Designing a nanobody against a plasmid stabilization system protein

The target is a plasmid stabilization system protein from Methanococcaceae, or possibly one domain of it.

Target sequence: MKKIRVILSPDAFDVYNYLKNNLNYKQNNSLFNAINDKVKILKSNVHYGDAISKRLIPKEYINNYGISNLFRVELPQFWRMLYTITNYGINIIVVILDILDHKKYNKKFGYKTK

Starting nanobody, numbered sequentially rather than by an antibody scheme: EVQLLESGGGEVQPGGSLRLSCAASGFIISRYFMHWYRQAPGKQREWVSTILFTGAKLYAESVKGRFTISRDNAKNTLYLQMSSLRAEDTAVYYCARDDSDDFPLYVWGQGTLVTVKP

A model of the two together, with the target as the first chain:
């Protein structure tokens, strides 16, 4: 029986920790709670997010993490959480690669902003 | 009991080298993402380097080409080889492990001080 592990990349951890330490701002509190709720869902359903087509996966994720899949979860205020699924032994590992605001998300994927 | 113990810190001249060690007990380091972070006085803790399950290595831009993360699975020990040290590298260095059982926390060591003299 496979066990699901959800872990944060260093970049995602830094964002999560910033939010956790700045909960006195309502926007940060809302994001922090949403991230926790989505992680609970991912621990029981790793395919919850929207799959991103392989051709659209930013090259830096492939180069840095060697991933072959990428998923997106929408968060409040146009933030997104990006994760990949991999197997390691008897475990299914969900690695949360980034937690990005709208501007950083568009830059990561090379979208033009007007 | 999961424990991380850093060592190898000290004083060094600019351009010098140090090797930090992180002895792990209570778990097998190759089964986790293992990290180095640092915290300079008055600053927030910042990421330095990570080694993945696969042995792939990631570095903060500020340390690329100067620092090398590695691990010795037989000794259950994580390393950070630092070279070309600069004053801005002065910090307490921490090793860390992911903590999937108590998400979203990391397990931290107590830290080892690195001082690069001006």
């Amino acid at each position: 029986m496979k066990k699901i592990r959800v872990i944060l990349s260093p970049d995602a951890f830094d964002v999560y920790n910033y939010l956790k330490n700045n909960l006195n701002y309502k926007q940060n509190n809302s994001l922090f709670n949403a991230i926790n709720d989505k992680v609970k869902i991912l621990k029981s359903n790793v395919h919850y997010g929207d799959a991103i087509s392989k051709r659209l996966i930013p090259k830096e994720y492939i180069n840095n993490y060697g991933i072959s899949n990428l998923f997106r979860v929408e968060l409040p205020q146009f933030w997104r959480m990006l994760y990949t699924i991999t197997n390691y032994g008897i475990n299914i590992i969900v690695v949360i690669l980034d937690i990005l605001d709208h501007k950083k998300y568009n830059k990561k994927f090379g979208y033009k902003t007007k | 009991e999961v424990q991380l113990l850093e060592s190898g810190g000290g004083e060094v001249q600019p351009g010098g080298s140090l090797r930090l060690s992180c002895a792990a007990s209570g778990f097998i380091i190759s089964r986790y993402f293992m990290h180095w972070y640092r915290q300079a006085p008055g600053k927030q803790r910042e990421w330095v380097s990570t080694i993945l399950f696969t042995g792939a290595k990631l570095y903060a831009e500020s340390v690329k080409g100067r620092f090398t993360i590695s691990r010795d699975n037989a000794k259950n020990t994580l390393y950070l080889q630092m070279s070309s040290l600069r004053a801005e590298d002065t910090a307490v260095y921490y090793c860390a492990r992911d903590d999937s059982d108590d998400f979203p926390l990391y397990v931290w060591g107590q830290g080892t001080l690195v001082t690069v003299k001006p």

Every structure here is predicted, and every binding outcome is inferred from those structures rather than measured.

1. What does F33M+D98W+S100Y+Y106I do to the starting nanobody, our first baseline? Binder F33 rests on target I7 and V95, D98 and S100 hold target R5 by a salt bridge and a hydrogen bond, and Y106 meets target L8 and F13. Prediction: A large loss, with no reliable pose. Removing several polar links may be responsible, but the four substitutions cannot be separated.

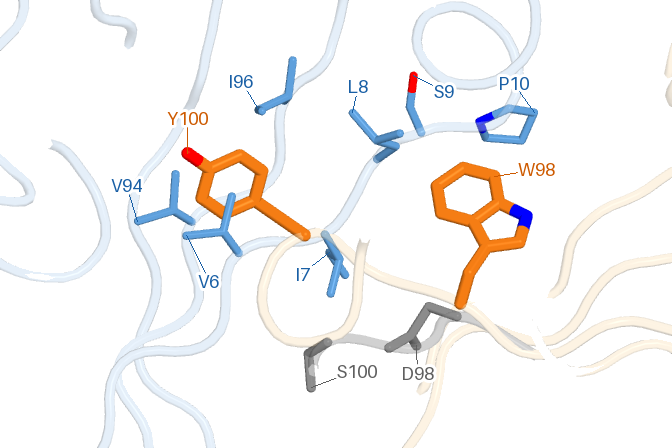
S100Y and D98W on the baseline pose near target V6 to P10, with old side chains gray, new ones orange and target residues blue. Only one of the repeated predictions is pictured each time, with dashes for its possible hydrogen bonds; only those that persist from model to model count as bonds in the text.

2. How does T50I+S100D fare? Binder T50 in CDR2 touches target P10, and S100 in CDR3 hydrogen-bonds to target R5. Prediction: The effect is strongly negative, and the nanobody cannot be placed with confidence. An aspartate near arginine sounds attractive, so charge alone does not explain this, and either substitution could be at fault.

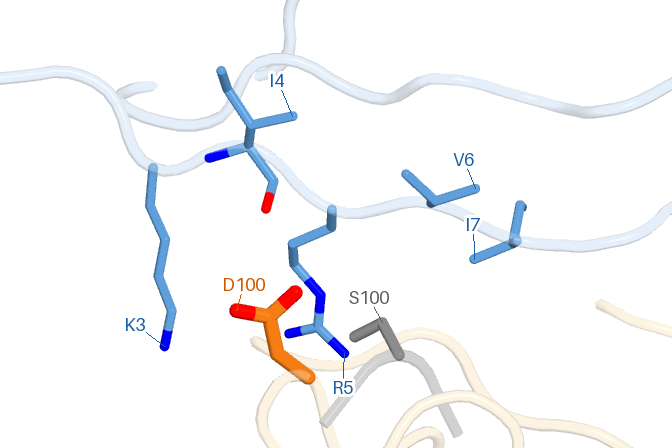
S100D beside target K3 to I7.

3. What about Y106A alone? This CDR3 tyrosine hydrogen-bonds to the backbone of target L8 and lies against target F13. Prediction: The variant is expected to reduce affinity sharply. No dependable complex emerges. Alanine cannot make the hydrogen bond and is probably too short to cover F13, though this variant cannot tell us which matters more.

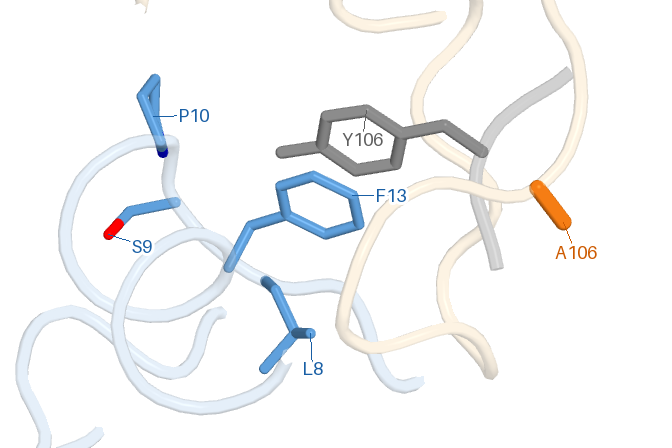
Y106A on the baseline pose, with target L8, S9, P10 and F13.

4. What follows from F33Y, which adds a hydroxyl to the CDR1 ring lying on target I7 and V95? Prediction: It is severely damaging, leaving the binding mode uncertain. A plausible reason is that the hydroxyl enters a nonpolar patch, giving up water without finding a hydrogen-bond partner.

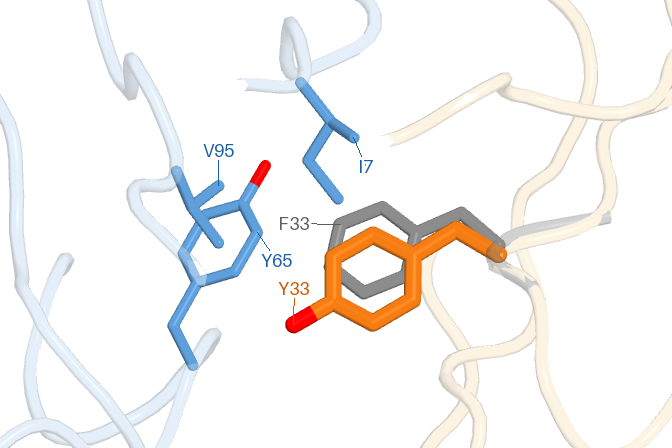
F33Y on the baseline pose, with target I7, Y65 and V95.

5. Where does S30Y+R31S+L58Y+L105Y lead? Binder S30 and R31 make backbone hydrogen bonds with target Y88 and R5, respectively; L58 sits against target N64 and Y65, and L105 grazes target K20. Prediction: A large loss, without a trustworthy pose. Three new tyrosines may crowd the interface, although no single one can be blamed.

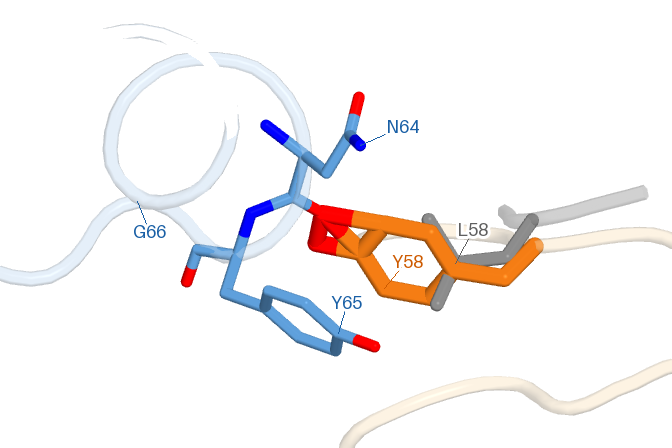
L58Y beside target N64, Y65 and G66.

6. What happens with R31G? This CDR1 arginine leans on target Y88 and makes a backbone hydrogen bond with target R5. Prediction: The substitution is expected to enhance affinity, and it joins the baseline. Glycine keeps the backbone bond and gives up the Y88 contact. Removing a positive charge near target R5 may help, as may a more flexible backbone; the contacts alone do not explain the gain.

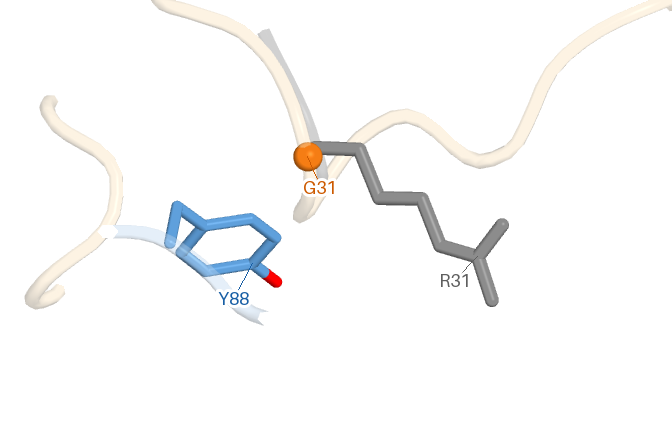
R31G beside target Y88.

7. How does T50I+F53H+F103E+P104M compare with this baseline? In CDR2, T50 touches target P10, and F53 meets target Y88 and I93. In CDR3, F103 nestles among target V6, L8, V39 and I96, while P104 meets target L8 and Y16. Prediction: It is far inferior by the score, and no convincing pose is found. Placing glutamate in a hydrophobic cluster is a likely cost, though the other substitutions may contribute.

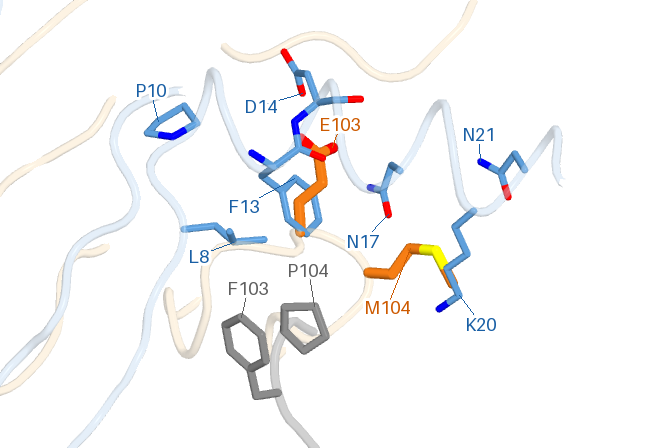
F103E and P104M on the baseline pose, with target residues including L8, F13 and K20.

8. And F53Q+D98L+D99Y+F103D? Binder F53 and F103 occupy the hydrophobic patches just described, D98 pairs with target R5, and D99 has no steady partner. Prediction: The effect is strongly negative. The pose shifts: binder Q53 keeps only target I93, and D103 holds nothing consistently. Binder L98 finds target F13, and Y99 finds target L8 and Y16, but binder Y37, P104 and Y106 each lose a contact. The new packing apparently cannot repay the loss of two aromatic rings and a salt bridge.

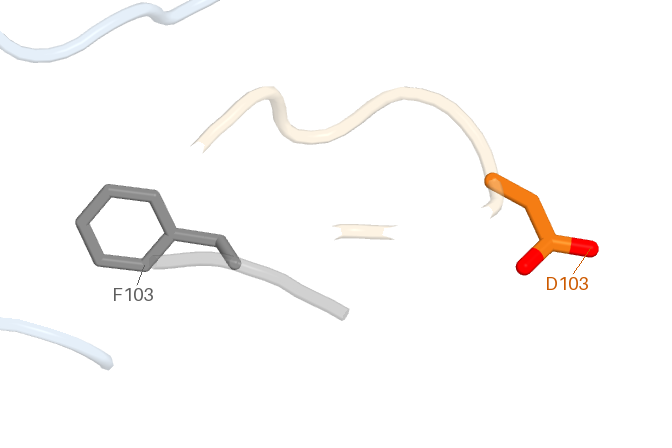
F103D with the old binder laid onto the new pose, and no target residue near enough to draw.

9. What should we expect from F33W+A56R? Binder F33 covers target I7 and V95, whereas A56 in CDR2 makes no lasting contact. Prediction: The pair is advantageous and is carried forward. W33 keeps both partners and adds target S9, P10 and Y65. R56 hydrogen-bonds to the backbone of target N63 and lies along target Y65 and G66. The indole plausibly covers more surface without tyrosine's hydroxyl, and arginine reaches where alanine cannot, but the credit cannot be divided.

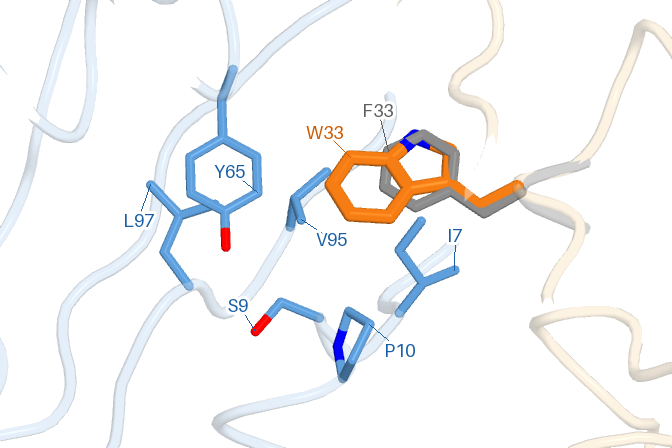
F33W among target I7, S9, P10, Y65 and V95.

10. How does the target receive Y32E+H35K+F53P+P104V? Binder Y32 lies on target R5, H35 on target P10, F53 on target Y88 and I93, and P104 on target Y16. Prediction: A large loss, with the nanobody's placement unresolved. Trading three aromatic side chains for two charges and a proline probably removes packing and may distort the loops.

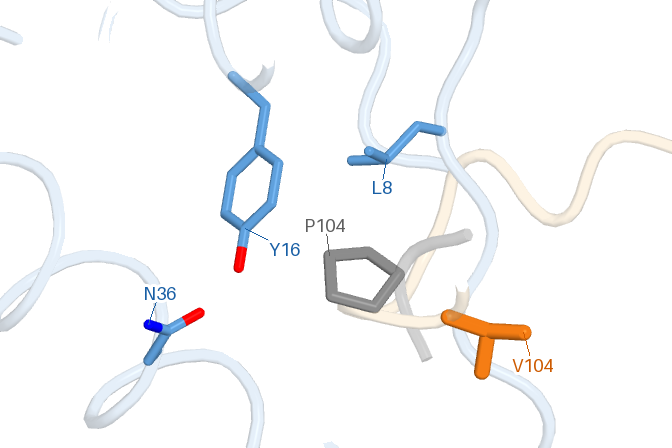
P104V on the baseline pose, with target L8, Y16 and N36.

11. What does D98M do by itself? The binder's aspartate forms a salt bridge with target R5 and touches target I7. Prediction: It is expected to reduce affinity. Methionine contacts target F13 instead, while binder W33 loses target P10 and binder Y106 loses its hydrogen bond to target L8. The aspartate may both complement the target's charge and keep neighboring side chains in position.

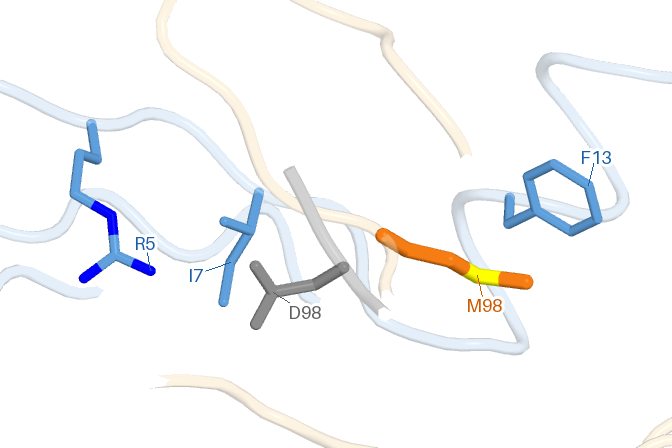
D98M with target R5, I7 and F13.

12. What comes of R56A+K57T+D102T+L105P? Binder R56 engages target N63, Y65 and G66; binder K57 and D102 have no stable contacts, and L105 only brushes target F13 and K20. Prediction: The variant is inferior by the score. P105 now rests on target L8 and F13, but A56 and both threonines hold nothing, and binder W33 slips off target P10. Losing the arginine's contacts is a reasonable explanation, though it is not tested alone.

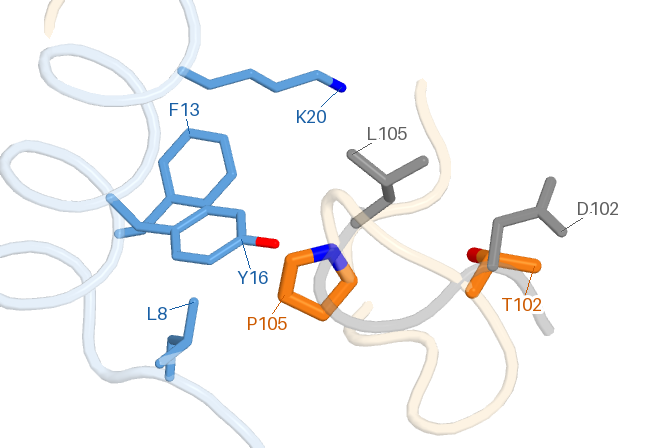
L105P and D102T near target L8, F13, Y16 and K20.

13. What if H35W enlarges the CDR1 ring that touches target P10? Prediction: The substitution is severely damaging. W35 reaches target S9 and P10, but binder W33 loses those same residues, and binder S30 loses a hydrogen bond to target Y88. The two tryptophans seem to compete for one small surface.

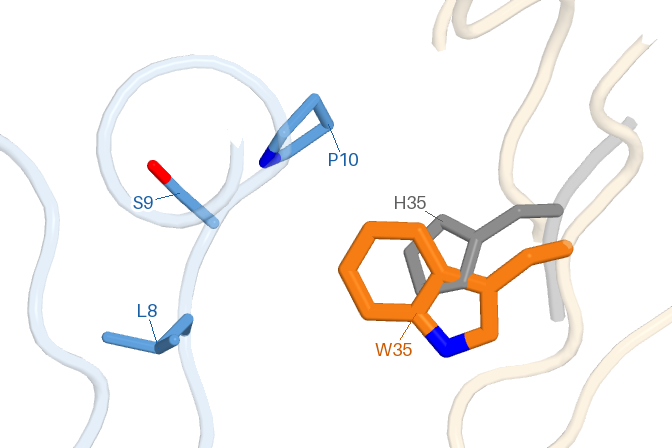
H35W beside target L8, S9 and P10.

14. How would you rank I28T+P104G+L105D+Y106L? Binder I28 has no steady contact, P104 lies on target Y16, and L105 skims target F13 and K20. Binder Y106 covers target F13 and bonds to the target's L8 backbone. Prediction: A gain, making this variant the baseline. D105 forms a salt bridge with target K20, and L106 retains F13 without the hydrogen bond. G104 lightly touches target L8, F13 and Y16, while T28 remains unengaged. The new charge pair may drive the gain, although nothing isolates it. Set beside Y106A, the result suggests that covering F13 matters more than bonding to L8.

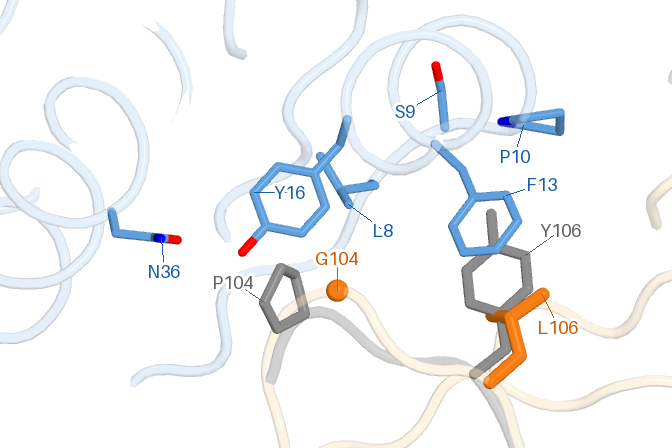
Y106L and P104G with target residues including L8, F13 and Y16.

15. What is the effect of S30G+L58I? Binder S30 makes both a backbone and a side-chain hydrogen bond with target Y88, and L58 lies against target N64 and Y65. Prediction: The pair is tolerated, with essentially no change, so the baseline stays. G30 preserves the backbone bond and I58 keeps both partners, suggesting that the serine hydroxyl is dispensable and either aliphatic shape fits.

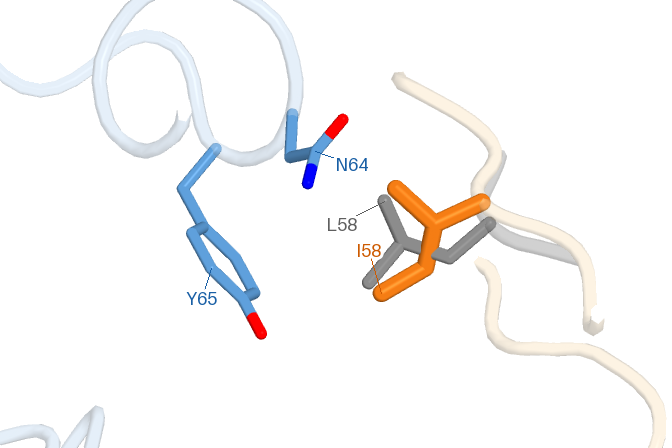
L58I beside target N64 and Y65.

16. What happens when G31L adds a side chain to the binder glycine that makes a backbone bond with target R5? Prediction: The effect is about neutral, and the baseline keeps glycine. Leucine retains that bond and touches target Y88, while binder S30 loses a hydrogen bond to Y88. These changes may cancel. Since leucine does as well as glycine, the original arginine's drawback may be charge more than bulk.

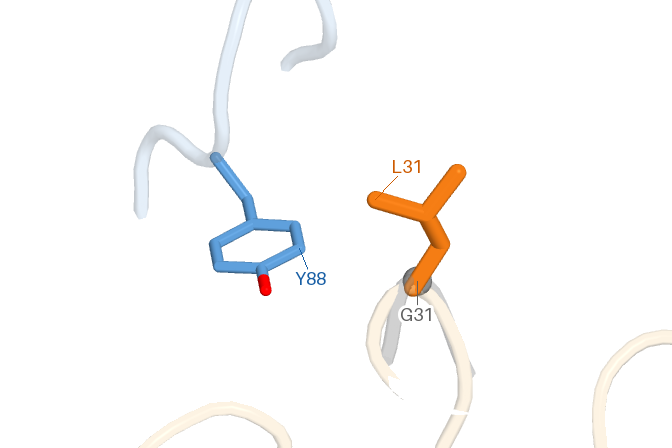
G31L beside target Y88.

17. How does G31R+W33F+R56A+D105L fare, restoring four starting residues? Binder G31 bonds to target R5, W33 spans target I7, S9, P10, Y65 and V95, R56 holds the target's N63 region, and D105 pairs with target K20. Prediction: It is expected to reduce affinity greatly. R31 regains target Y88, but F33 covers only target I7 and V95, while A56 and L105 merely graze target N64 and K20. Binder S30 also loses a hydrogen bond to Y88. Reduced packing and lost polar links probably act together.

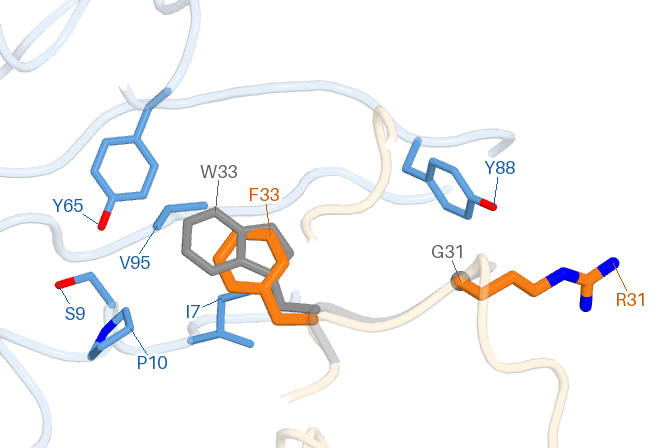
W33F and G31R with target I7, S9, P10, Y65, Y88 and V95.

The best design is variant 14, which carries I28T+R31G+F33W+A56R+P104G+L105D+Y106L. It is far superior to the start by the score, and its interface is predicted with confidence.

Final sequence: EVQLLESGGGEVQPGGSLRLSCAASGFTISGYWMHWYRQAPGKQREWVSTILFTGRKLYAESVKGRFTISRDNAKNTLYLQMSSLRAEDTAVYYCARDDSDDFGDLVWGQGTLVTVKP

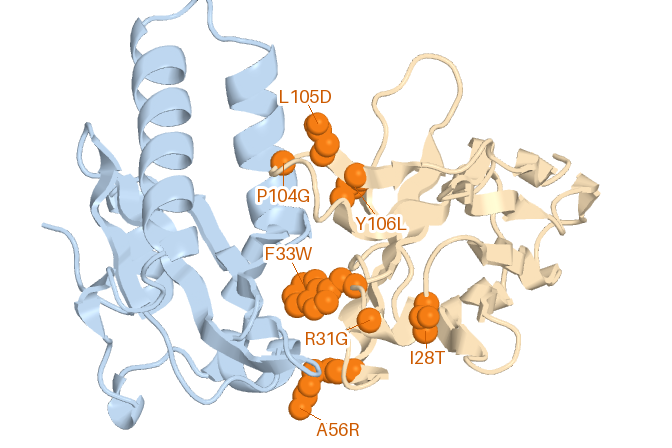
The whole final complex, with the target pale blue, the binder pale orange and side chains that differ from the start as orange spheres.

What, then, does this target want? The predictions favor a hydrophobic center: binder W33 across target I7, P10, Y65 and V95; F103 among target V6, L8, Y16, V39 and I96; and F53 on target Y88 and I93. Target F13 is covered by framework Y37 and a substantial side chain at binder position 106, where leucine serves alongside G104 and D105. Binder H35 and W47 meet target P10, while L52 and a leucine or isoleucine at 58 meet target Y65.

Around that center, they favor designs with binder R56 reaching the target's N63 backbone and D105 facing target K20. Binder positions 30 and 31 work through backbone bonds, with glycine or leucine preferred to arginine at 31. Binder Y32 and S100 lie against target R5, and aspartate is preferred to methionine at 98, although the final model shows it only touching target I7.

The predictions argue against tyrosine at binder position 33, tryptophan at 35 and alanine at 106. Acidic residues at 103 and replacements for F53 also look unfavorable, though these appear only in combination with other substitutions.